Q: What surface of the target does this nanobody cover?

A: The target is a dinitrogenase iron-molybdenum cofactor biosynthesis domain-containing protein from Clostridia. The nanobody lies across a helix near the end of the chain, the loop that follows it and a neighbouring hydrophobic patch. Every structure and binding outcome here is computed, not measured.

Q: The target sequence is: MKIAISSLDCGLDSKIDPRFGRAKFIVCYDSNTTDIECIDNSKNYNAVQGAGIKTAELVVQKNCDIVISGYLGPKAFNALNNANVKCYQKDSGTIAEAISEYEAGALSESTQANAKGHW

The starting nanobody is: QVQLVESGGGLVQAGGSLRLSCAASGRLSGILSIGWFRQAPGKERESVAAIIWSRGSLHYADSVKGRFTISRDNSKNTVYLQMNSLKPEDTAVYYCAAFQLDEYNGNKLKFYWGQGTQVTVSS

This is the structural model for those sequences.
């Protein structure tokens, strides 16, 4: 299983960026291998518009099964949902904490967008 | 490395109570969470309850809310699951599990499981 997390930096001790489409990095964790990949999202971070949907496309291209983030705009959420990527809500803490809480079942699945359309 | 030992399982009639214990030992620095999972025959393992170690916050699966209580005793490094108002649907092997961030490798999560303890709820 691959878990994508919007992040301020690379690494398991990095802080979550609650803004999915505006995160500078996306950290992808593979629960089978315990490896992480840190993906530079700076083009989307700086986008005037469409950052959320382009970030969602990047996550789909990396074959992630779920996303953990604080805020998802409607287009990003719909793109992830259409690609069968489940979304879970967490807006603070570290990447390691997010993964641990997901695995413990402590995160709530998002069933709709929770940010304005330009996130 | 972390060792987890569960105890307290058994046979109980519906409506009854049991208290499970999970004793943790070894190198406990970097623990992120300790929790309980369960697996009934032919079913996938599911989360039951957890303590988020850094904040002390508690989580419960919807199916057990109001009936189960997770707690910890820091002096004994032990986590408890008090199970009240037990139903036949609660019949499963219950596992204690811990997540740890390996601070020496920086980017490794370690996951530890106990051996499991059987809980059987008769109707």
């Amino acid at each position: 299983m691959k878990i994508a997390i919007s992040s301020l930096d690379c690494g398991l001790d990095s802080k979550i960026d609650p803004r999915f489409g505006r995160a500078k990095f996306i950290v992808c964790y593979d629960s089978n291998t315990t490896d992480i990949e840190c993906i530079d999202n700076s083009k989307n971070y700086n986008a005037v518009q469409g950052a959320g949907i382009k970030t969602a496309e990047l996550v789909v291209q990396k074959n992630c099964d779920i996303v953990i983030s604080g805020y998802l705009g409607p287009k990003a959420f719909n793109a992830l949902n259409n690609a069968n990527v489940k979304c879970y809500q967490k807006d603070s803490g570290t990447i390691a904490e997010a993964i641990s809480e997901y695995e413990a079942g402590a995160l709530s699945e998002s069933t709709q967008a929770n940010a304005k359309g330009h996130w | 490395q972390v060792q987890l030992v569960e105890s307290g399982g058994g046979l109980v009639q519906a409506g009854g109570s049991l208290r499970l214990s999970c004793a943790a030992s070894g190198r406990l620095s970097g623990i992120l969470s300790i929790g309980w999972f369960r697996q009934a025959p032919g079913k996938e393992r599911e989360s039951v309850a957890a303590i988020i170690w850094s904040r002390g916050s508690l989580h419960y699966a919807d199916s057990v809310k109001g009936r189960f209580t997770i707690s910890r005793d820091n002096s004994k490094n032990t986590v408890y699951l008090q199970m009240n108002s037990l139903k036949p649907e609660d019949t499963a092997v219950y596992y204690c599990a811990a997540f740890q961030l390996d601070e020496y490798n920086g980017n490794k999560l370690k996951f530890y499981w106990g051996q499991g303890t059987q809980v059987t709820v008769s109707s």

Numbering each chain sequentially, which residues meet?

A: In the binder's CDR1, Leu32 rests on target Ala96 and Ser100, and Ser33 hydrogen-bonds to that serine. In CDR2, Ile52 and Arg55 meet target Glu101, while His59 lies on target Gly105 and Ala106. In CDR3, Phe99 covers target Ser100 and Glu103, and Leu109 sits against target Leu12, Tyr29 and Ile99. Each step modifies the parent, meaning the best binder so far.

Q: What does Gly106Asp in CDR3 do?

A: Predicted binding is stronger, and this becomes the parent. Glycine has no stable contact, and aspartate only grazes target Leu12. However, binder Asn107, Lys108 and Leu109 gain hydrogen bonds to target Ile36, Thr33 and Tyr29, respectively. Replacing a flexible glycine may settle the loop into a shape that lets its neighbours engage.

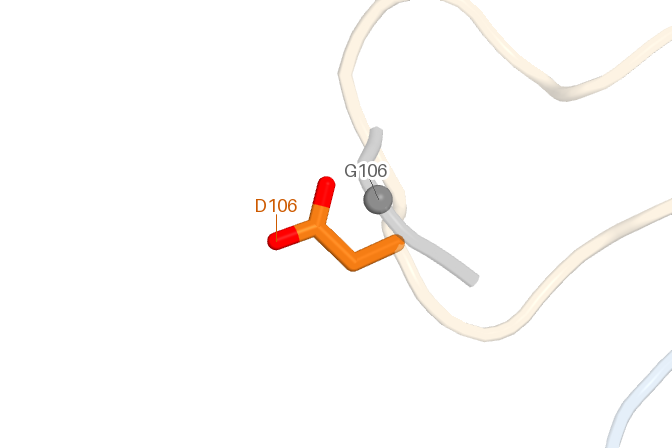
Gly106Asp is shown with the old residue gray and the new orange; target residues, blue in close-ups, are too distant to appear here. Dashes in these pictures mark polar contacts in a single prediction; the discussion ignores those that don't recur across predictions.

Q: What about Ile52Val/Lys108Arg, in CDR2 and CDR3?

A: The pair outperforms the parent in silico and is carried forward. Lysine hydrogen-bonds to target Thr33 and Thr34 and leans on Asp35, whereas arginine leans on Thr34 and forms a salt bridge with Asp35. The shorter valine only brushes target Glu101 and Ala104. The new charge pairing is a plausible source of the gain, though neither substitution is isolated.

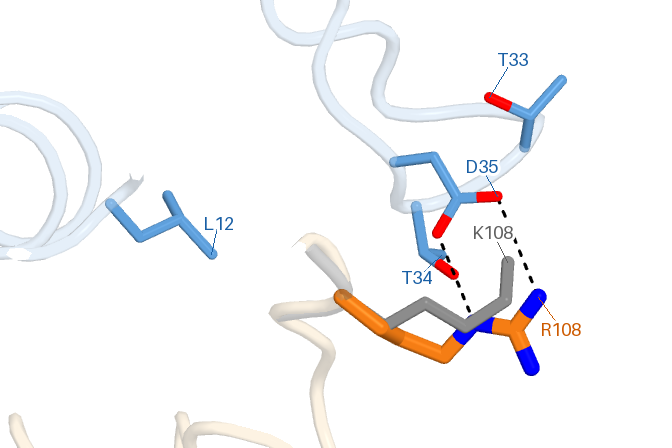
Lys108Arg is shown with target Leu12, Thr33, Thr34 and Asp35.

Q: How does Ser33Val/Lys110Thr fare?

A: The modelled interaction gets much weaker, so the parent stays. Serine by now only skims target Ser100, while valine presses against Ser100, Glu101 and Ala104. In CDR3, threonine gives up the lysine's contact with target Thr34, and binder Asn107 loses its backbone hydrogen bond to target Ile36. A branched side chain may crowd the helix, but the CDR3 losses could also be responsible.

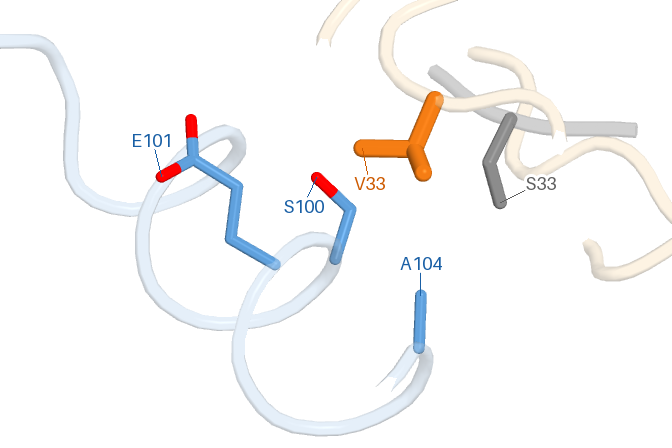
Ser33Val appears beside target Ser100, Glu101 and Ala104.

Q: And Val52Ile/Phe111His?

A: It underperforms by a wide margin in silico and is dropped. Isoleucine regains its packing against target Glu101. In CDR3, phenylalanine rests on target Glu103, but histidine only grazes that residue and Tyr29. Binder Leu109 also trades its backbone hydrogen bond to target Tyr29 for packing and leaves target Ala96. A shift in CDR3 might outweigh the restored contact.

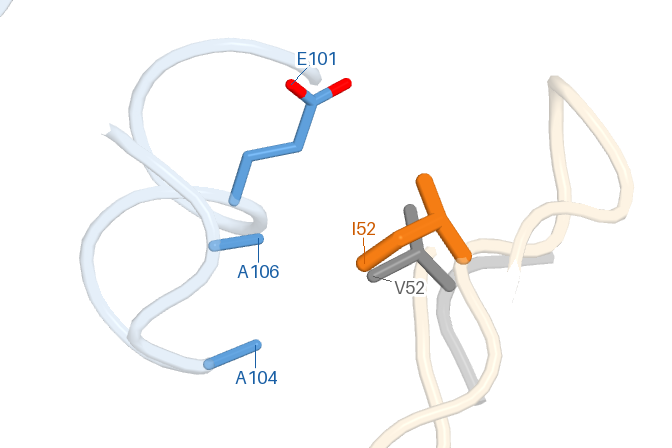
Val52Ile is drawn with target Glu101, Ala104 and Ala106.

Q: What happens with Arg55Glu/Phe99Leu?

A: Predicted binding is far weaker, and the parent is kept. The variant cannot be placed reliably, so its contacts are unknown. In the parent, Arg55 forms a salt bridge with target Glu101, and Phe99 spans target Ile99, Ser100 and Glu103. Charge reversal could repel the glutamate, and leucine may cover the helix less well than a flat ring.

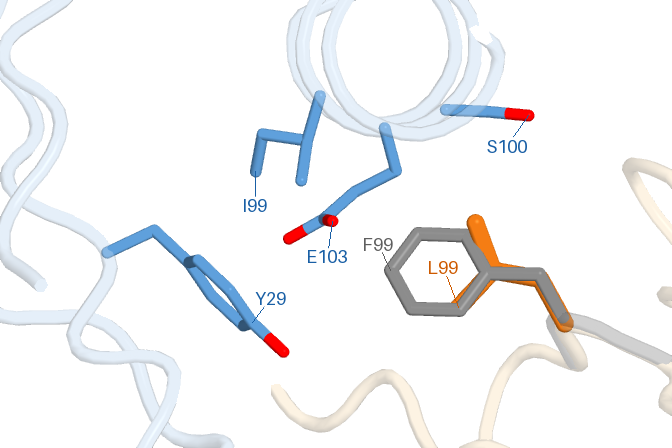
Phe99Leu, laid onto the parent's pose, is shown with target Tyr29, Ile99, Ser100 and Glu103.

Q: What does Phe99Tyr/Leu109Arg give?

A: It gives a much weaker modelled interaction and is discarded. Again, no dependable pose emerges. The parent's Leu109 nestles among target Leu12, Ala96 and Ile99, with backbone hydrogen bonds to target Tyr29 and Thr34. Putting a charge in that nonpolar patch is probably costly, although the added hydroxyl at binder position 99 may also fit poorly.

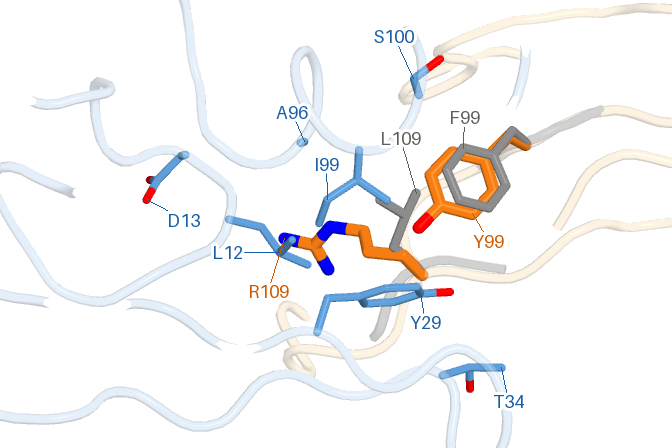
Phe99Tyr/Leu109Arg, laid onto the parent's pose, appears with target Leu12, Asp13, Tyr29, Thr34, Ala96, Ile99 and Ser100.

Q: How does Ser33Ala/Phe111Ser compare?

A: The modelled interaction gets stronger, making this the parent. Alanine lightly touches target Ser100, as serine does, and also Ala104. Binder Leu32, Phe37 and Ala50 gain packing on target Glu97, Ala104 and Ala106, respectively, so a tiny side chain may let the surfaces settle together. Ser111 abandons the phenylalanine's contact with target Glu103, which suggests that losing this contact does not alone explain the Val52Ile/Phe111His result.

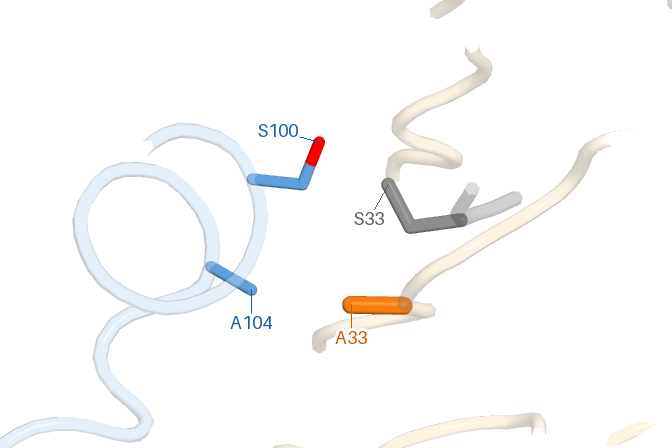
Ser33Ala is shown beside target Ser100 and Ala104.

Q: What comes of Arg55Asp/Glu103Arg?

A: Predicted binding is stronger, and both substitutions join the parent. Arg55 pairs with target Glu101 but also sits near the like-charged target Lys90, and aspartate keeps neither contact. In CDR3, the binder's Glu103 has no lasting partner, whereas arginine forms a salt bridge with target Asp13. Relieved repulsion, the new bridge or both may help. Since Arg55 appears dispensable, Phe99Leu becomes the likelier culprit in Arg55Glu/Phe99Leu.

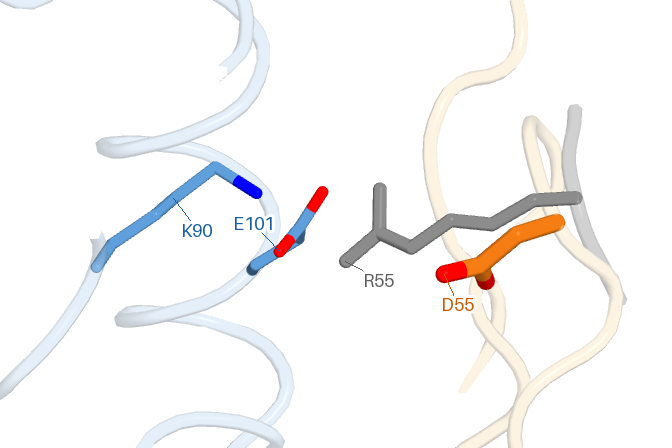
Arg55Asp is drawn with target Lys90 and Glu101.

Q: And Leu32Arg/Ala50Val, in CDR1 and CDR2?

A: This step underperforms in silico and is not kept. Leucine spans target Ala96, Glu97 and Ser100, while arginine retains only Ser100 and forms no salt bridge. Valine keeps the alanine's contact with target Ala104 but loses Ala106, and binder Phe99 comes away from target Ser100. Poorer packing along the helix is a reasonable explanation.

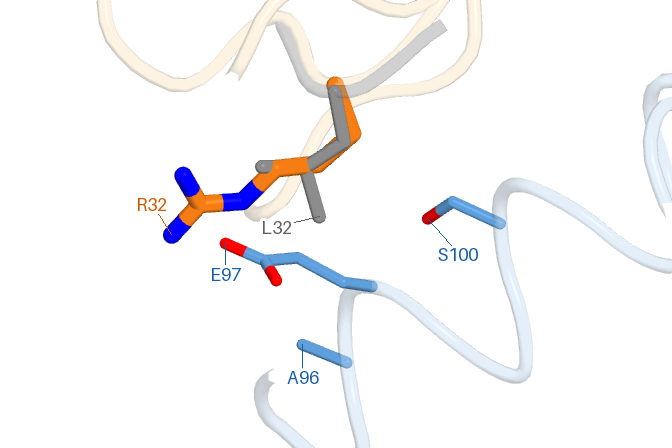
Leu32Arg appears with target Ala96, Glu97 and Ser100.

Q: What is the effect of Ala33His/Leu109Ile?

A: The modelled interaction gets far weaker, so the parent stands. Histidine replaces alanine's light touch with hydrogen bonds to target Ser100 and packing on Ser100 and Ala104. Yet binder Leu32, Ala50 and Phe99 each lose a helix contact, as though the ring props the surfaces apart. Isoleucine keeps the leucine's contacts with target Leu12, Ala96 and Ile99 but misses Tyr29, which may add to the cost.

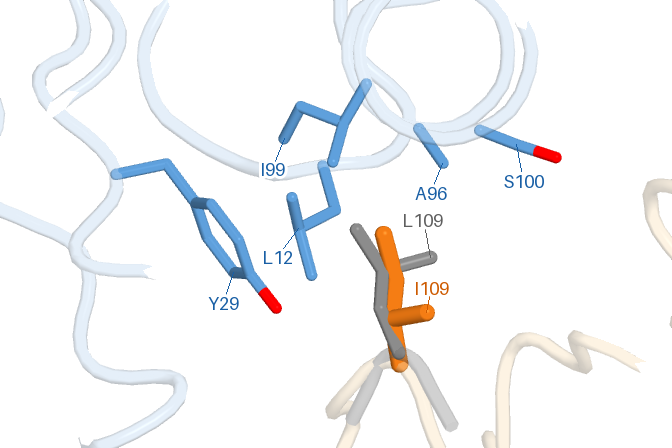
Leu109Ile is shown among target Leu12, Tyr29, Ala96, Ile99 and Ser100.

Q: How about Ala33Val/Arg108Ala?

A: Predicted binding is weaker, and neither substitution is retained. In this parent, Arg108 hydrogen-bonds to target Thr33 and Thr34 and pairs with Asp35, whereas alanine merely grazes target Leu12. Val33 again presses on target Ser100, Glu101 and Ala104, while binder Ala50 loses that alanine. Both the missing polar network and crowding could contribute.

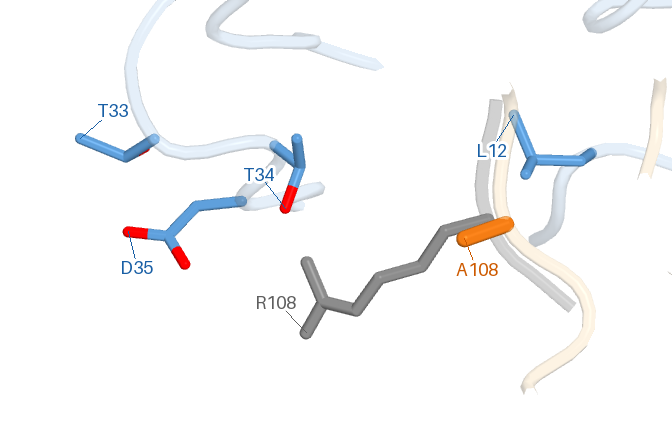
Arg108Ala is drawn with target Leu12, Thr33, Thr34 and Asp35.

Q: What does Arg103Tyr/Arg108Leu do?

A: It underperforms in silico, leaving the parent in place. Tyrosine loses the salt bridge to target Asp13 and finds no stable replacement. Leucine only brushes target Leu12 and Thr34, without the arginine's hydrogen bonds or its bridge to target Asp35. Uncharged bulk seems a poor match for this acidic edge.

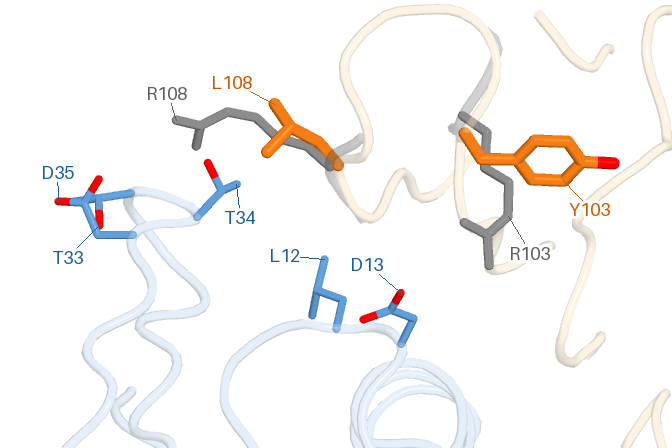
Arg103Tyr/Arg108Leu appears with target Leu12, Asp13, Thr33, Thr34 and Asp35.

Q: And Ala33Tyr/Arg103Lys?

A: Predicted binding is much weaker, and the pair is set aside. Lysine preserves the salt bridge to target Asp13, so suspicion falls on tyrosine. It lies against target Ser100 and Ala104, which alanine only skims, while the binder's framework residues Phe37 and Ser47 lose their hold on Ala104. Binder Leu32 also loses target Glu97. Bulk here again appears to displace neighbouring contacts.

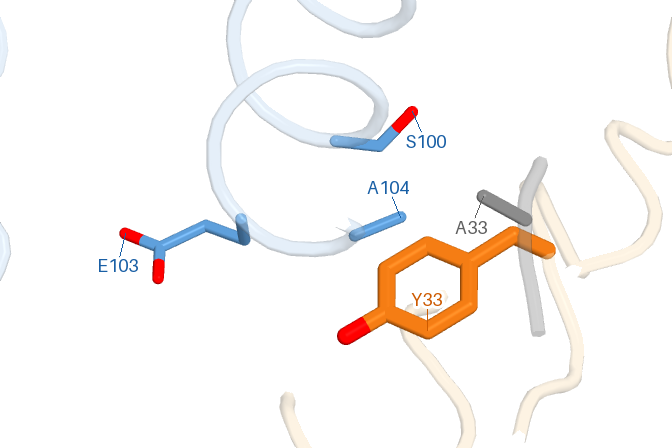
Ala33Tyr is shown with target Ser100, Glu103 and Ala104.

Q: What happens with Arg103Ile/Asn107Arg, both in CDR3?

A: The modelled interaction is about the same, and the parent remains. Isoleucine loses the bridge to target Asp13, but Arg107, replacing an asparagine that grazes target Leu12, takes it over. The two effects may cancel, suggesting that either position can supply the positive charge.

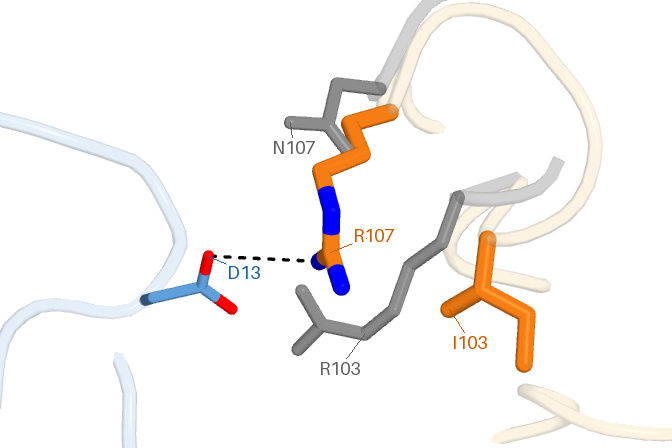
Arg103Ile/Asn107Arg is drawn beside target Asp13.

Q: How does Leu32Ile fare?

A: Predicted binding is essentially unchanged, so leucine stays. Both isomers rest on target Ala96, Glu97 and Ser100. This part of the helix seems to accept either branching pattern in a medium-sized nonpolar side chain.

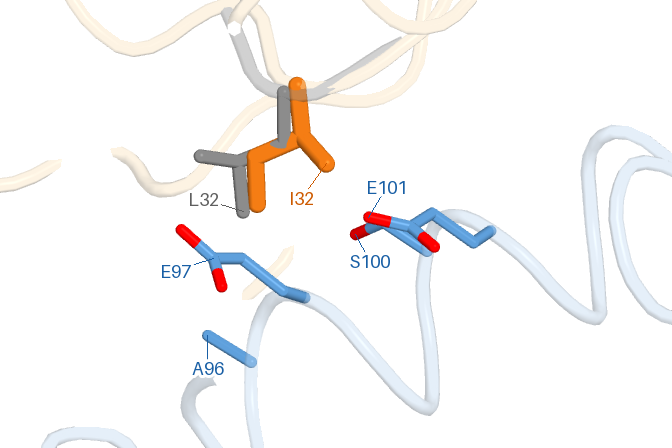
Leu32Ile appears with target Ala96, Glu97, Ser100 and Glu101.

Q: What about Asn107Thr?

A: It roughly matches the parent in silico and is not adopted. Threonine, like asparagine, only brushes target Leu12. Binder Leu101 gains packing on target Leu12 and Ala96, while binder Arg108 loses its hydrogen bond to the backbone of target Thr33, possibly an even trade.

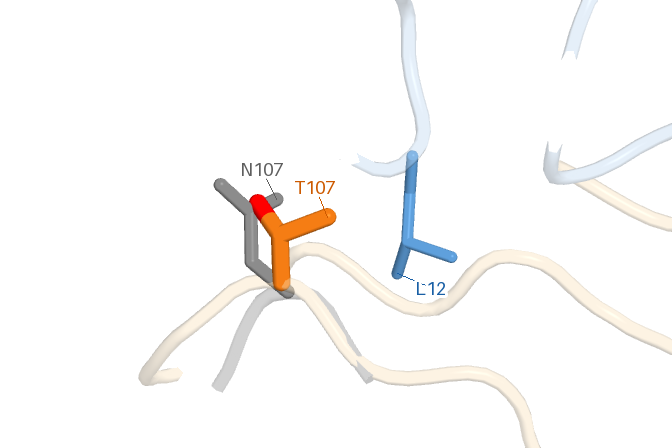
Asn107Thr is shown beside target Leu12.

Q: Which design comes out best overall?

A: It carries Ser33Ala/Ile52Val/Arg55Asp/Glu103Arg/Gly106Asp/Lys108Arg/Phe111Ser. Its predicted binding is far stronger than the starting nanobody's, and its interface is modelled with confidence.

Its sequence is: QVQLVESGGGLVQAGGSLRLSCAASGRLSGILAIGWFRQAPGKERESVAAIVWSDGSLHYADSVKGRFTISRDNSKNTVYLQMNSLKPEDTAVYYCAAFQLDRYNDNRLKSYWGQGTQVTVSS

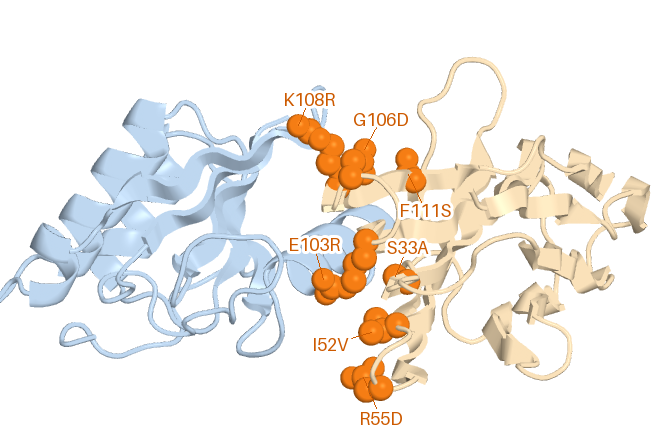
The whole final complex shows the target in pale blue and the binder in pale orange, with side chains that differ from the start as orange spheres.

Q: What does this target want from a binder?

A: The predictions favor close, mostly nonpolar packing along the target helix: leucine or isoleucine at binder position 32, phenylalanine at 99 and a tiny alanine at 33. Binder Phe37, Ala50 and Val52 extend that surface, while Ser47 and His59 hydrogen-bond to the target backbone. Binder Leu109 fills the patch formed by target Leu12, Tyr29, Ala96 and Ile99.

Beside that patch, they favor positive charge, with binder Arg108 engaging target Thr33, Thr34 and Asp35, and an arginine at binder position 103 or 107 reaching target Asp13. They also prefer aspartate to glycine at binder position 106, perhaps for loop shape.

Although most of the evidence comes from paired substitutions, the predictions argue against branched or bulky side chains at binder position 33, arginine at 32 or 109, replacing Phe99, and stripping the charge from 108. Extra contacts at one position appear to be a poor bargain when they cost its neighbours their fit.